# Mutating a minibinder against a YacC family pilotin-like protein

The target is a YacC family pilotin-like protein from Enterobacterales, possibly just one domain of it. The binding site is mostly helical and mixes hydrophobic surface with charged side chains.

Target sequence: MKKFLQLMCLSTLLTWSASSLALTESEAEDMADLTAVFVFLKNDCGYQNLPNGQIRRALVFFAQQNQWDLSNYETYNMKALGEDSYRDLSGIAIPTAKKCKALARDSLSLLAYVK

The starting binder has 91 residues, with three helices contacting the target: MDESENSFSYFSNYRIRGLLRRILGTIREFFGPPREERKALRARLARARGDTEEVRAFRRAEARARELSGEWDDFFSSLRELWRLLRARAA

Here is the predicted structure of the unmutated complex.
Amino acid sequence: MKKFLQLMCLSTLLTWSASSLALTESEAEDMADLTAVFVFLKNDCGYQNLPNGQIRRALVFFAQQNQWDLSNYETYNMKALGEDSYRDLSGIAIPTAKKCKALARDSLSLLAYVK
Amino acid sequence: MDESENSFSYFSNYRIRGLLRRILGTIREFFGPPREERKALRARLARARGDTEEVRAFRRAEARARELSGEWDDFFSSLRELWRLLRARAA
């Protein structure tokens, strides 16, 4: 009885380990920060015509180029991470125009690598 | 010919890596402290009393983030599937 329960616990731990080959917390946070940059550019910097589909493809391209594995990203509360990142970015005591200029320079260039 | 295309591809790879590094660098410069410290600051501002500019900016940013809730779902709900499709095409 107890040995069987111990085997079940070991199997559960092994399954846990096997499923951990994917996105790390740090990578998920970087993805959320980058997404927040695009949301800020689109909604606060006058780039309202940016297609959401192109932004999504740019995010995937960014992950692919960094060899990030998105297979488990839904285990993170990505919406909450993105909203937190946006609140941080929006609240930084730097003029919005300056944020927009610095962030647009390289982030929009990423869109040129996708459709 | 083929050599000029190889040279173009080589320069493109260096440009891509440089761009990604600059994007991450700019993000880290703007966000500054680790996410845990940023979260603690927001928690303090959420509990703060008074009508300071800092508190107002926090509340506007929070409300704005909620206003954009549909965009977050749109970006994240299909990202894994798009990533899988692009991996499958690259294989």

All structures and binding outcomes here come from computational prediction, and none is measured. Each variant is made from, and compared with, the best design so far, which I call the working design.

## Charged contacts and the edges of the site

With R22S+R35K+E62D+R87D, the binder ends up with about the same predicted binding. In helix 1, Ser22 replaces a salt bridge to target Asp106 with a hydrogen bond. In helix 2, Lys35 gives up arginine's links to target Asp33, Leu81 and Ser85 but pairs with Asp30. In helix 3, Asp62 gains a salt bridge to target Arg87, while the binder's own position 87 hardly participates. Gains and losses may cancel, and the starting design stays.

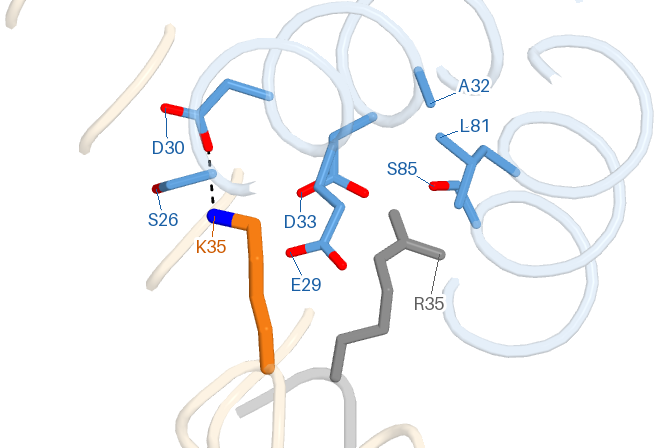
R35K near target Glu29, Asp30 and Asp33, with the old side chain gray, the new one orange and target residues blue. Here and below, any dashes link polar atoms that lie close in one sampled model; the description keeps to bonds found in a majority of the models.

Given L86Y, the model expects improved binding. Leu86, near the end of binder helix 3, touches only target Val60. Tyrosine keeps that contact and also reaches Gln64, so its longer ring and polar tip probably suit this partly polar edge. This becomes the working design.

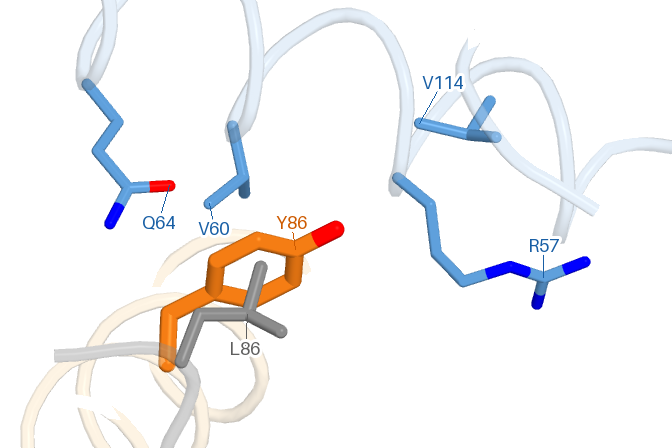
L86Y with target Arg57, Val60 and Gln64.

I16A, in the loop before helix 1, is predicted to disfavor binding. Isoleucine lies against target Phe61, Gln65 and Tyr113, and alanine no longer reaches Tyr113. Binder Arg35 also loses its hold on target Leu81 and Ser85, so the cost may not be purely local. The variant is set aside.

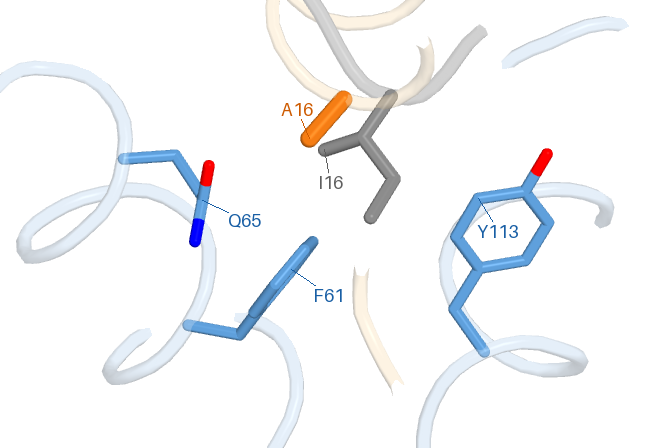
I16A beside target Phe61, Gln65 and Tyr113.

As for R38K+L68Y, predicted binding ends up worse, and neither is kept. Binder Arg38 in helix 2 bridges target Asp33 and Asp88, whereas lysine only grazes Asp88. Tyr68 in helix 3 adds target Val39 to leucine's contacts with Asn43 and Tyr86. I suspect the lost salt bridges, since arginine's broad charged group spans carboxylates more easily, but the mutations are not separated.

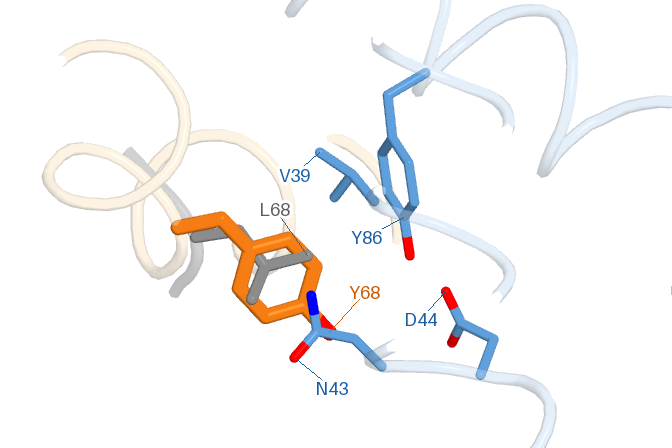
L68Y among target Val39, Asn43 and Tyr86.

## The helix 3 face and the N-terminal region

Given I16A+E62D+W72F+F75I, the model expects better binding. In helix 3, Phe72 retains all of tryptophan's partners, including target Val39, Gly82 and Tyr86. Ile75 still meets target Thr35, Asn52 and Ile55, but stops packing against Val39 and Arg56. Asp62 keeps the salt bridge to target Arg87, and Ala16 now touches target Phe61 and Tyr113.

Smaller hydrophobic side chains may let helix 3 seat better, though no single mutation can be credited. All four carry forward, including I16A, which was unfavorable alone.

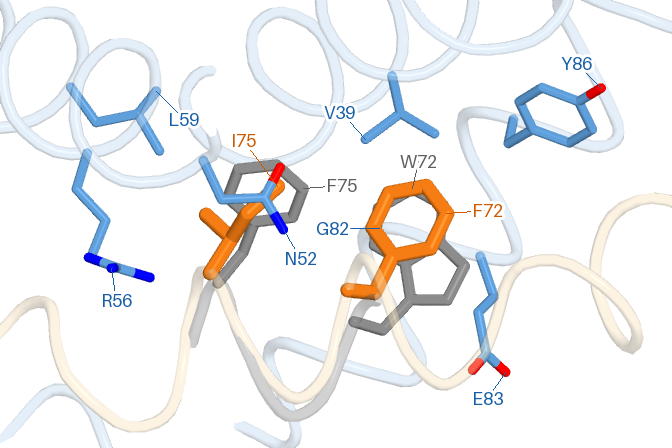
W72F+F75I with target Val39, Asn52, Arg56 and Tyr86.

F30N+S69K+D74F+L79W has a neutral influence on predicted binding and is not adopted. Asn30 in helix 1 abandons phenylalanine's packing against target Lys99, Ala102 and Leu103. In helix 3, Lys69 loses serine's hydrogen bonds to target Lys79 and Glu83, and Phe74 trades a salt bridge with target Arg56 for packing. Trp79 adds target Val60 to leucine's contacts. Either the new packing compensates, or the lost contacts contribute little.

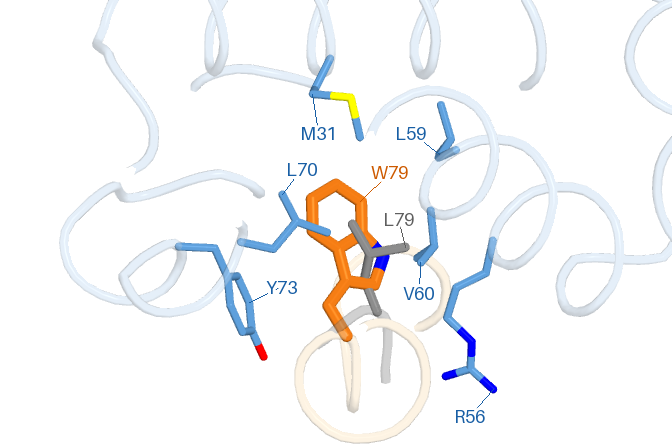
L79W with target Met31, Arg56, Val60 and Tyr73.

With Y10F, predicted binding ends up about where it was. Neither ring at this binder loop position contacts the target consistently, so removing the hydroxyl probably matters little. Tyr10 stays.

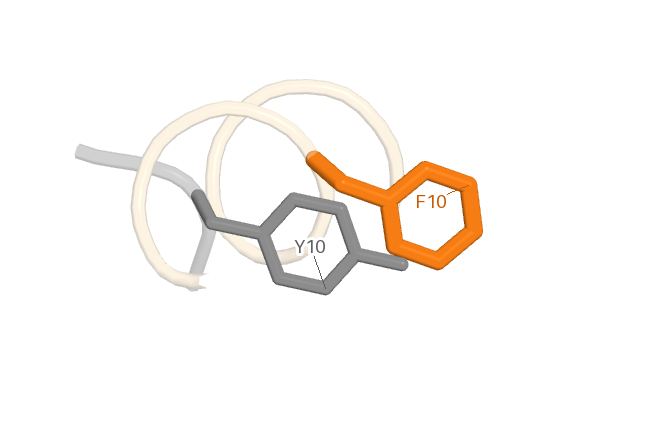
Y10F, with no target residue close enough to draw.

Given L20P+L82V, the expectation is improved binding. Pro20 keeps leucine's contact with target Phe62 and adds Gln65, while binder Leu19 and Ile23 regain target Tyr113 and Phe62, respectively. Proline often fits near the start of a helix and may help position helix 1 here. Val82 in helix 3 covers the same target Arg56, Arg57 and Val60 as leucine. Their separate effects are unknown, and both enter the working design.

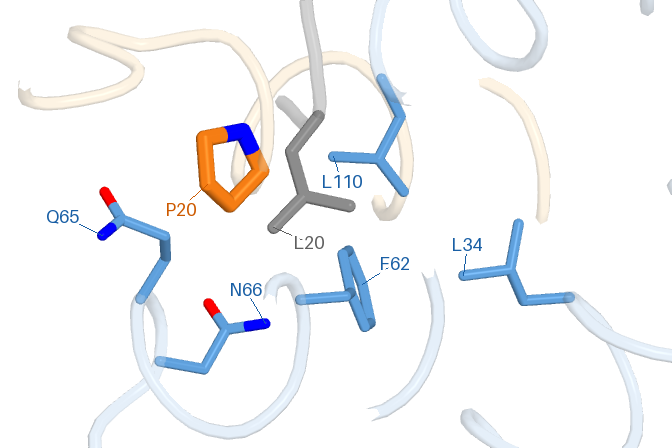
L20P near target Phe62, Gln65 and Leu110.

E3Q has no appreciable influence on predicted binding. It removes a charge near the binder's N terminus, where neither side chain has a lasting target contact. The working design is unchanged.

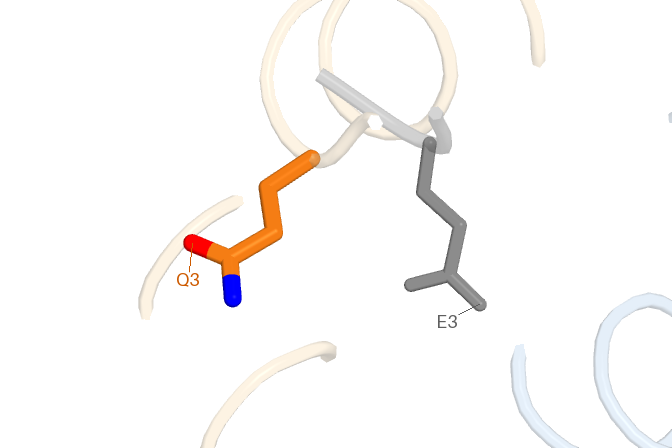
E3Q, with the old binder laid onto the new pose and no target residue near enough to show.

## Helices 1 and 2, the loop and the middle of helix 3

As for I23S+F30G+R42E+D74S, predicted binding ends up far worse, and the binder shifts on the target. Ser23 loses isoleucine's packing against target Phe62 and Leu110, and Gly30 loses nearly all of phenylalanine's contacts. Glu42 puts a negative charge beside target Asp88, where arginine paired with both Asp84 and Asp88. Ser74 keeps hydrogen bonds to target Asn52 and Arg56 but loses the salt bridge.

Stripping hydrophobic surface from helix 1 while reversing a charge in helix 2 plausibly explains the drop, and glycine may also loosen the helix. The variant is discarded.

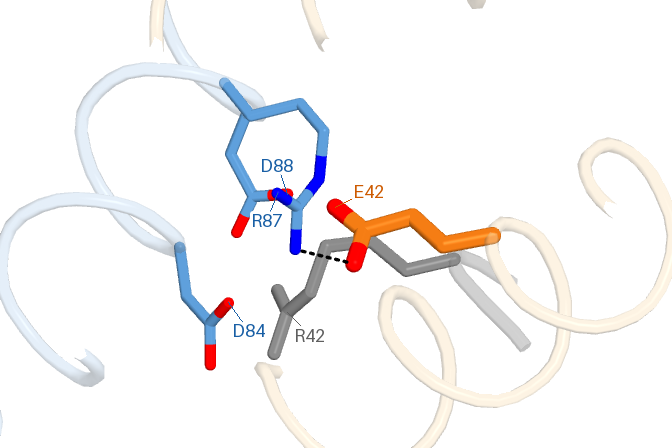
R42E facing target Asp84, Arg87 and Asp88.

Given S9Q+A16I, the model expects unaltered binding, so neither is kept. Binder position 9 stays clear of the target. Ile16, like alanine, touches target Phe61 and Tyr113 and makes a backbone hydrogen bond to Gln65. Restoring isoleucine brings no evident gain, suggesting that the size preference here depends on the rest of the binder.

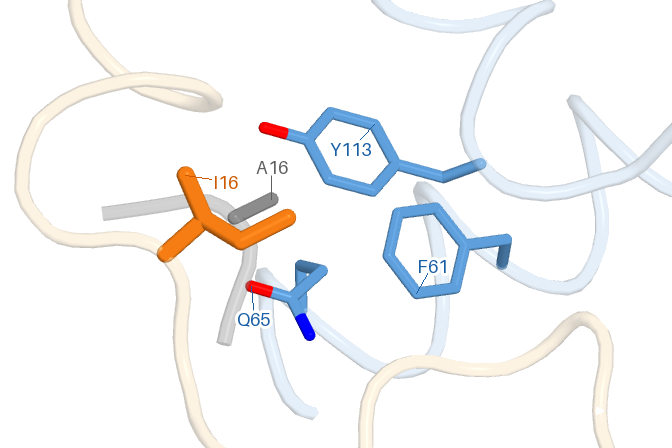
A16I with target Phe61, Gln65 and Tyr113.

F72V, in the middle of helix 3, is predicted to be neutral for binding. Valine retains target Lys79 and Gly82 but loses Thr35, Ala36, Val39, Glu83 and Tyr86. The contacts do not explain why so much lost packing costs so little. Phe72 remains in the working design.

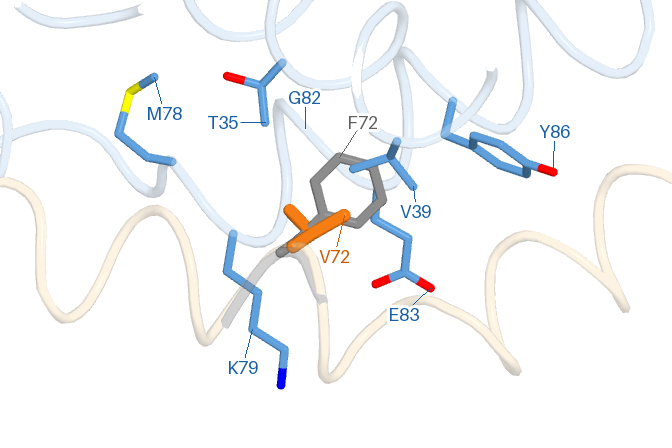
F72V with target Val39, Lys79, Gly82 and Tyr86.

## Hydrophobic positions and their polar neighbors

With L24M+L79M, the binder ends up with similar predicted binding, and both leucines stay. Met24 in helix 1 keeps target Asp30 and Phe62 but loses Trp68. Met79 in helix 3 exchanges target Val60 for Met31 while retaining Arg56, Leu59 and Tyr73. Flexible, nonpolar methionine seems able to do much the same job as leucine.

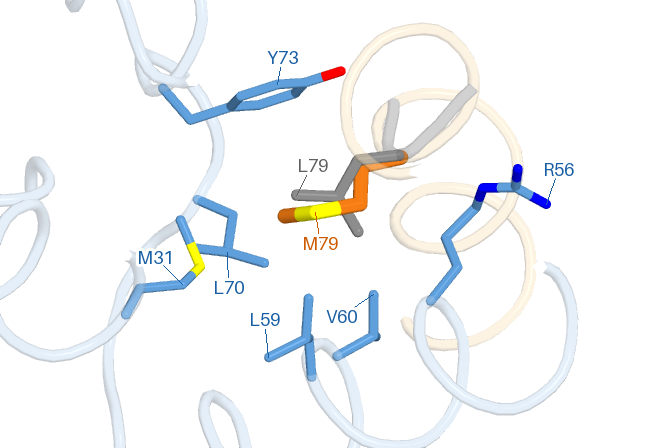
L79M among target Met31, Leu59, Val60 and Tyr73.

Given F30V+W83E, expected binding is essentially unchanged. Val30 touches only target Leu103, although binder Ile27 and Phe31 pick up target Val37. Glu83 in helix 3 still lies against target Val60 and Leu70, despite bringing its charge near Asp69. Neither binder ring appears essential, but the variant is not carried forward.

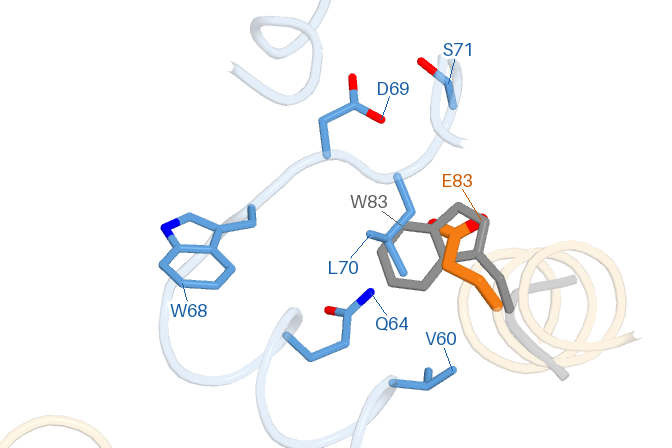
W83E near target Val60, Asp69 and Leu70.

F11W+P20F+R22H+L79Q is predicted to disfavor binding and is dropped. Trp11 has no persistent target contact. Phe20 adds target Phe61 and Leu110, but binder Ile23 loses target Phe62. His22 replaces the salt bridge to target Asp106 with a hydrogen bond, and Gln79 keeps only target Tyr73, losing Arg56, Leu59 and Val60.

Since tryptophan and methionine were tolerated at binder position 79, a polar amide on this hydrophobic patch is a reasonable suspect. Losing Pro20 could also contribute.

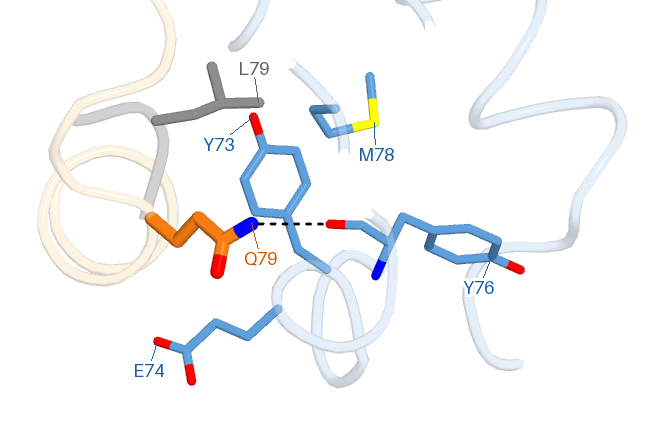
L79Q near target Tyr73, Glu74 and Met78, with the old binder laid onto the new pose.

As for L19I, predicted binding ends up about as before. Leucine in helix 1 touches target Asp106, Ser109, Leu110 and Tyr113, while isoleucine, branching closer to the backbone, keeps only Asp106. The lost packing may be peripheral. Leu19 is retained.

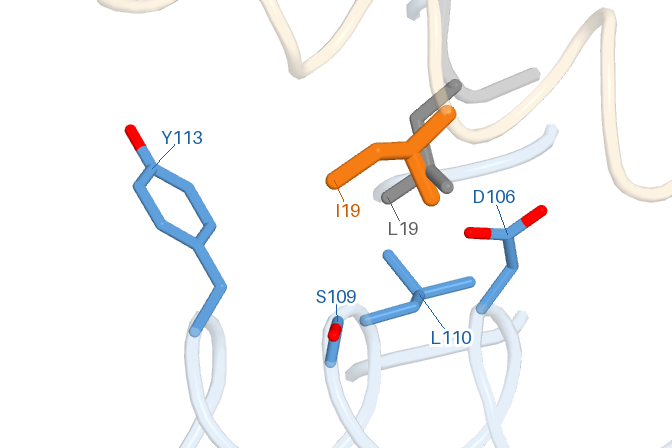
L19I with target Asp106, Ser109, Leu110 and Tyr113.

## The surface around target Asp84 to Asp88

Given S9Y+R42L, the model expects diminished binding. Tyr9 makes no regular target contact. Leu42 still rests against target Asp88 but cannot replace arginine's salt bridges to Asp84 and Asp88. That loss is the likelier cause, consistent with the poor result for the variant containing R42E. The working design stays as it is.

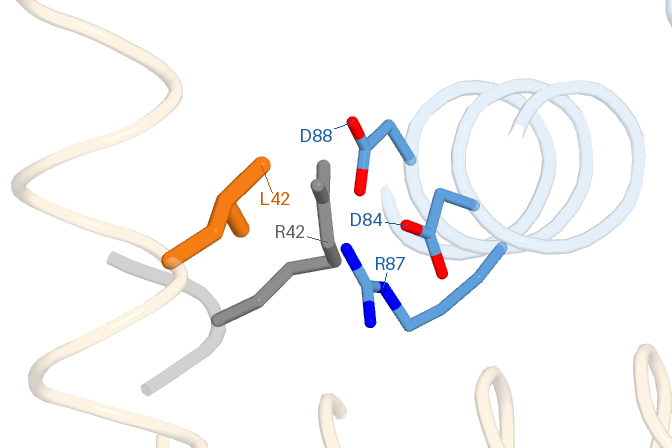
R42L opposite target Asp84, Arg87 and Asp88.

A65P is predicted to strongly disfavor binding and is not kept. Both side chains touch target Tyr86 and Arg87, so the problem probably lies in the backbone. Unlike Pro20, this proline sits well inside a helix, where it removes a backbone hydrogen bond and can introduce a kink. Binder Arg64 and Glu71 both change target contacts, which fits a disturbed helix 3.

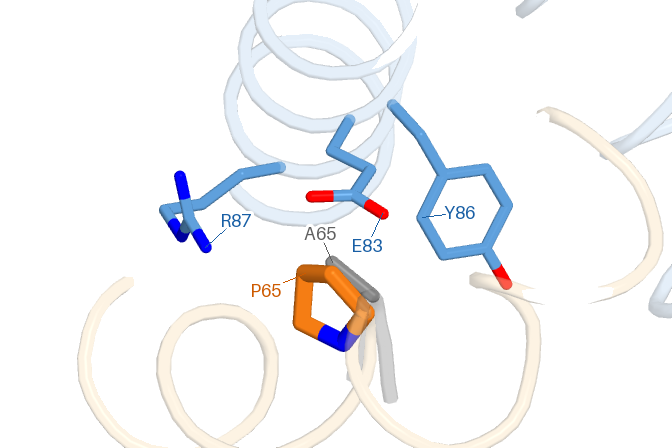
A65P against target Glu83, Tyr86 and Arg87.

## What the target wants from a binder

The best design carries I16A+L20P+E62D+W72F+F75I+L82V+L86Y. Its predicted binding is far better than that of the starting design, and its interface is modelled with confidence.

Final sequence: MDESENSFSYFSNYRARGLPRRILGTIREFFGPPREERKALRARLARARGDTEEVRAFRRADARARELSGEFDDIFSSLREVWRLYRARAA

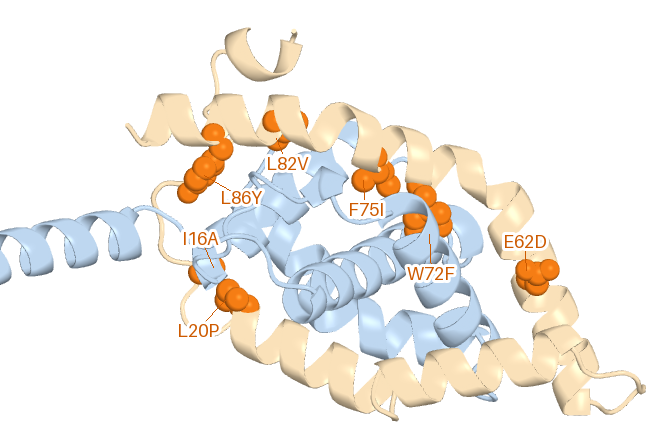
The final complex, with the target pale blue, the binder pale orange and side chains that differ from the start as orange spheres.

The predictions favor a hydrophobic face on helix 1, with binder Pro20, Ile23 and Leu24 around target Phe62. On helix 2, they favor arginines at 38 and 42 facing target Asp33, Asp84 and Asp88. Both conclusions rest largely on combined mutations.

On helix 3, the favored arrangement has Ala65 against target Tyr86, moderately sized hydrophobic residues at 72, 75 and 82, and a nonpolar side chain at 79 against target Leu59 and Tyr73. Binder Tyr86, reaching target Val60 and Gln64, is the only gain traced to a single mutation. Large rings at binder positions 30, 72 and 83 appear dispensable despite their contacts, and the changes tried at 3 and 10 make little difference.

The predictions argue against proline within helix 3, loss of the arginines facing the acidic patch, and probably small or polar replacements at binder positions 23 and 79. Position 16 shows that a mutation's effect can depend on the design around it.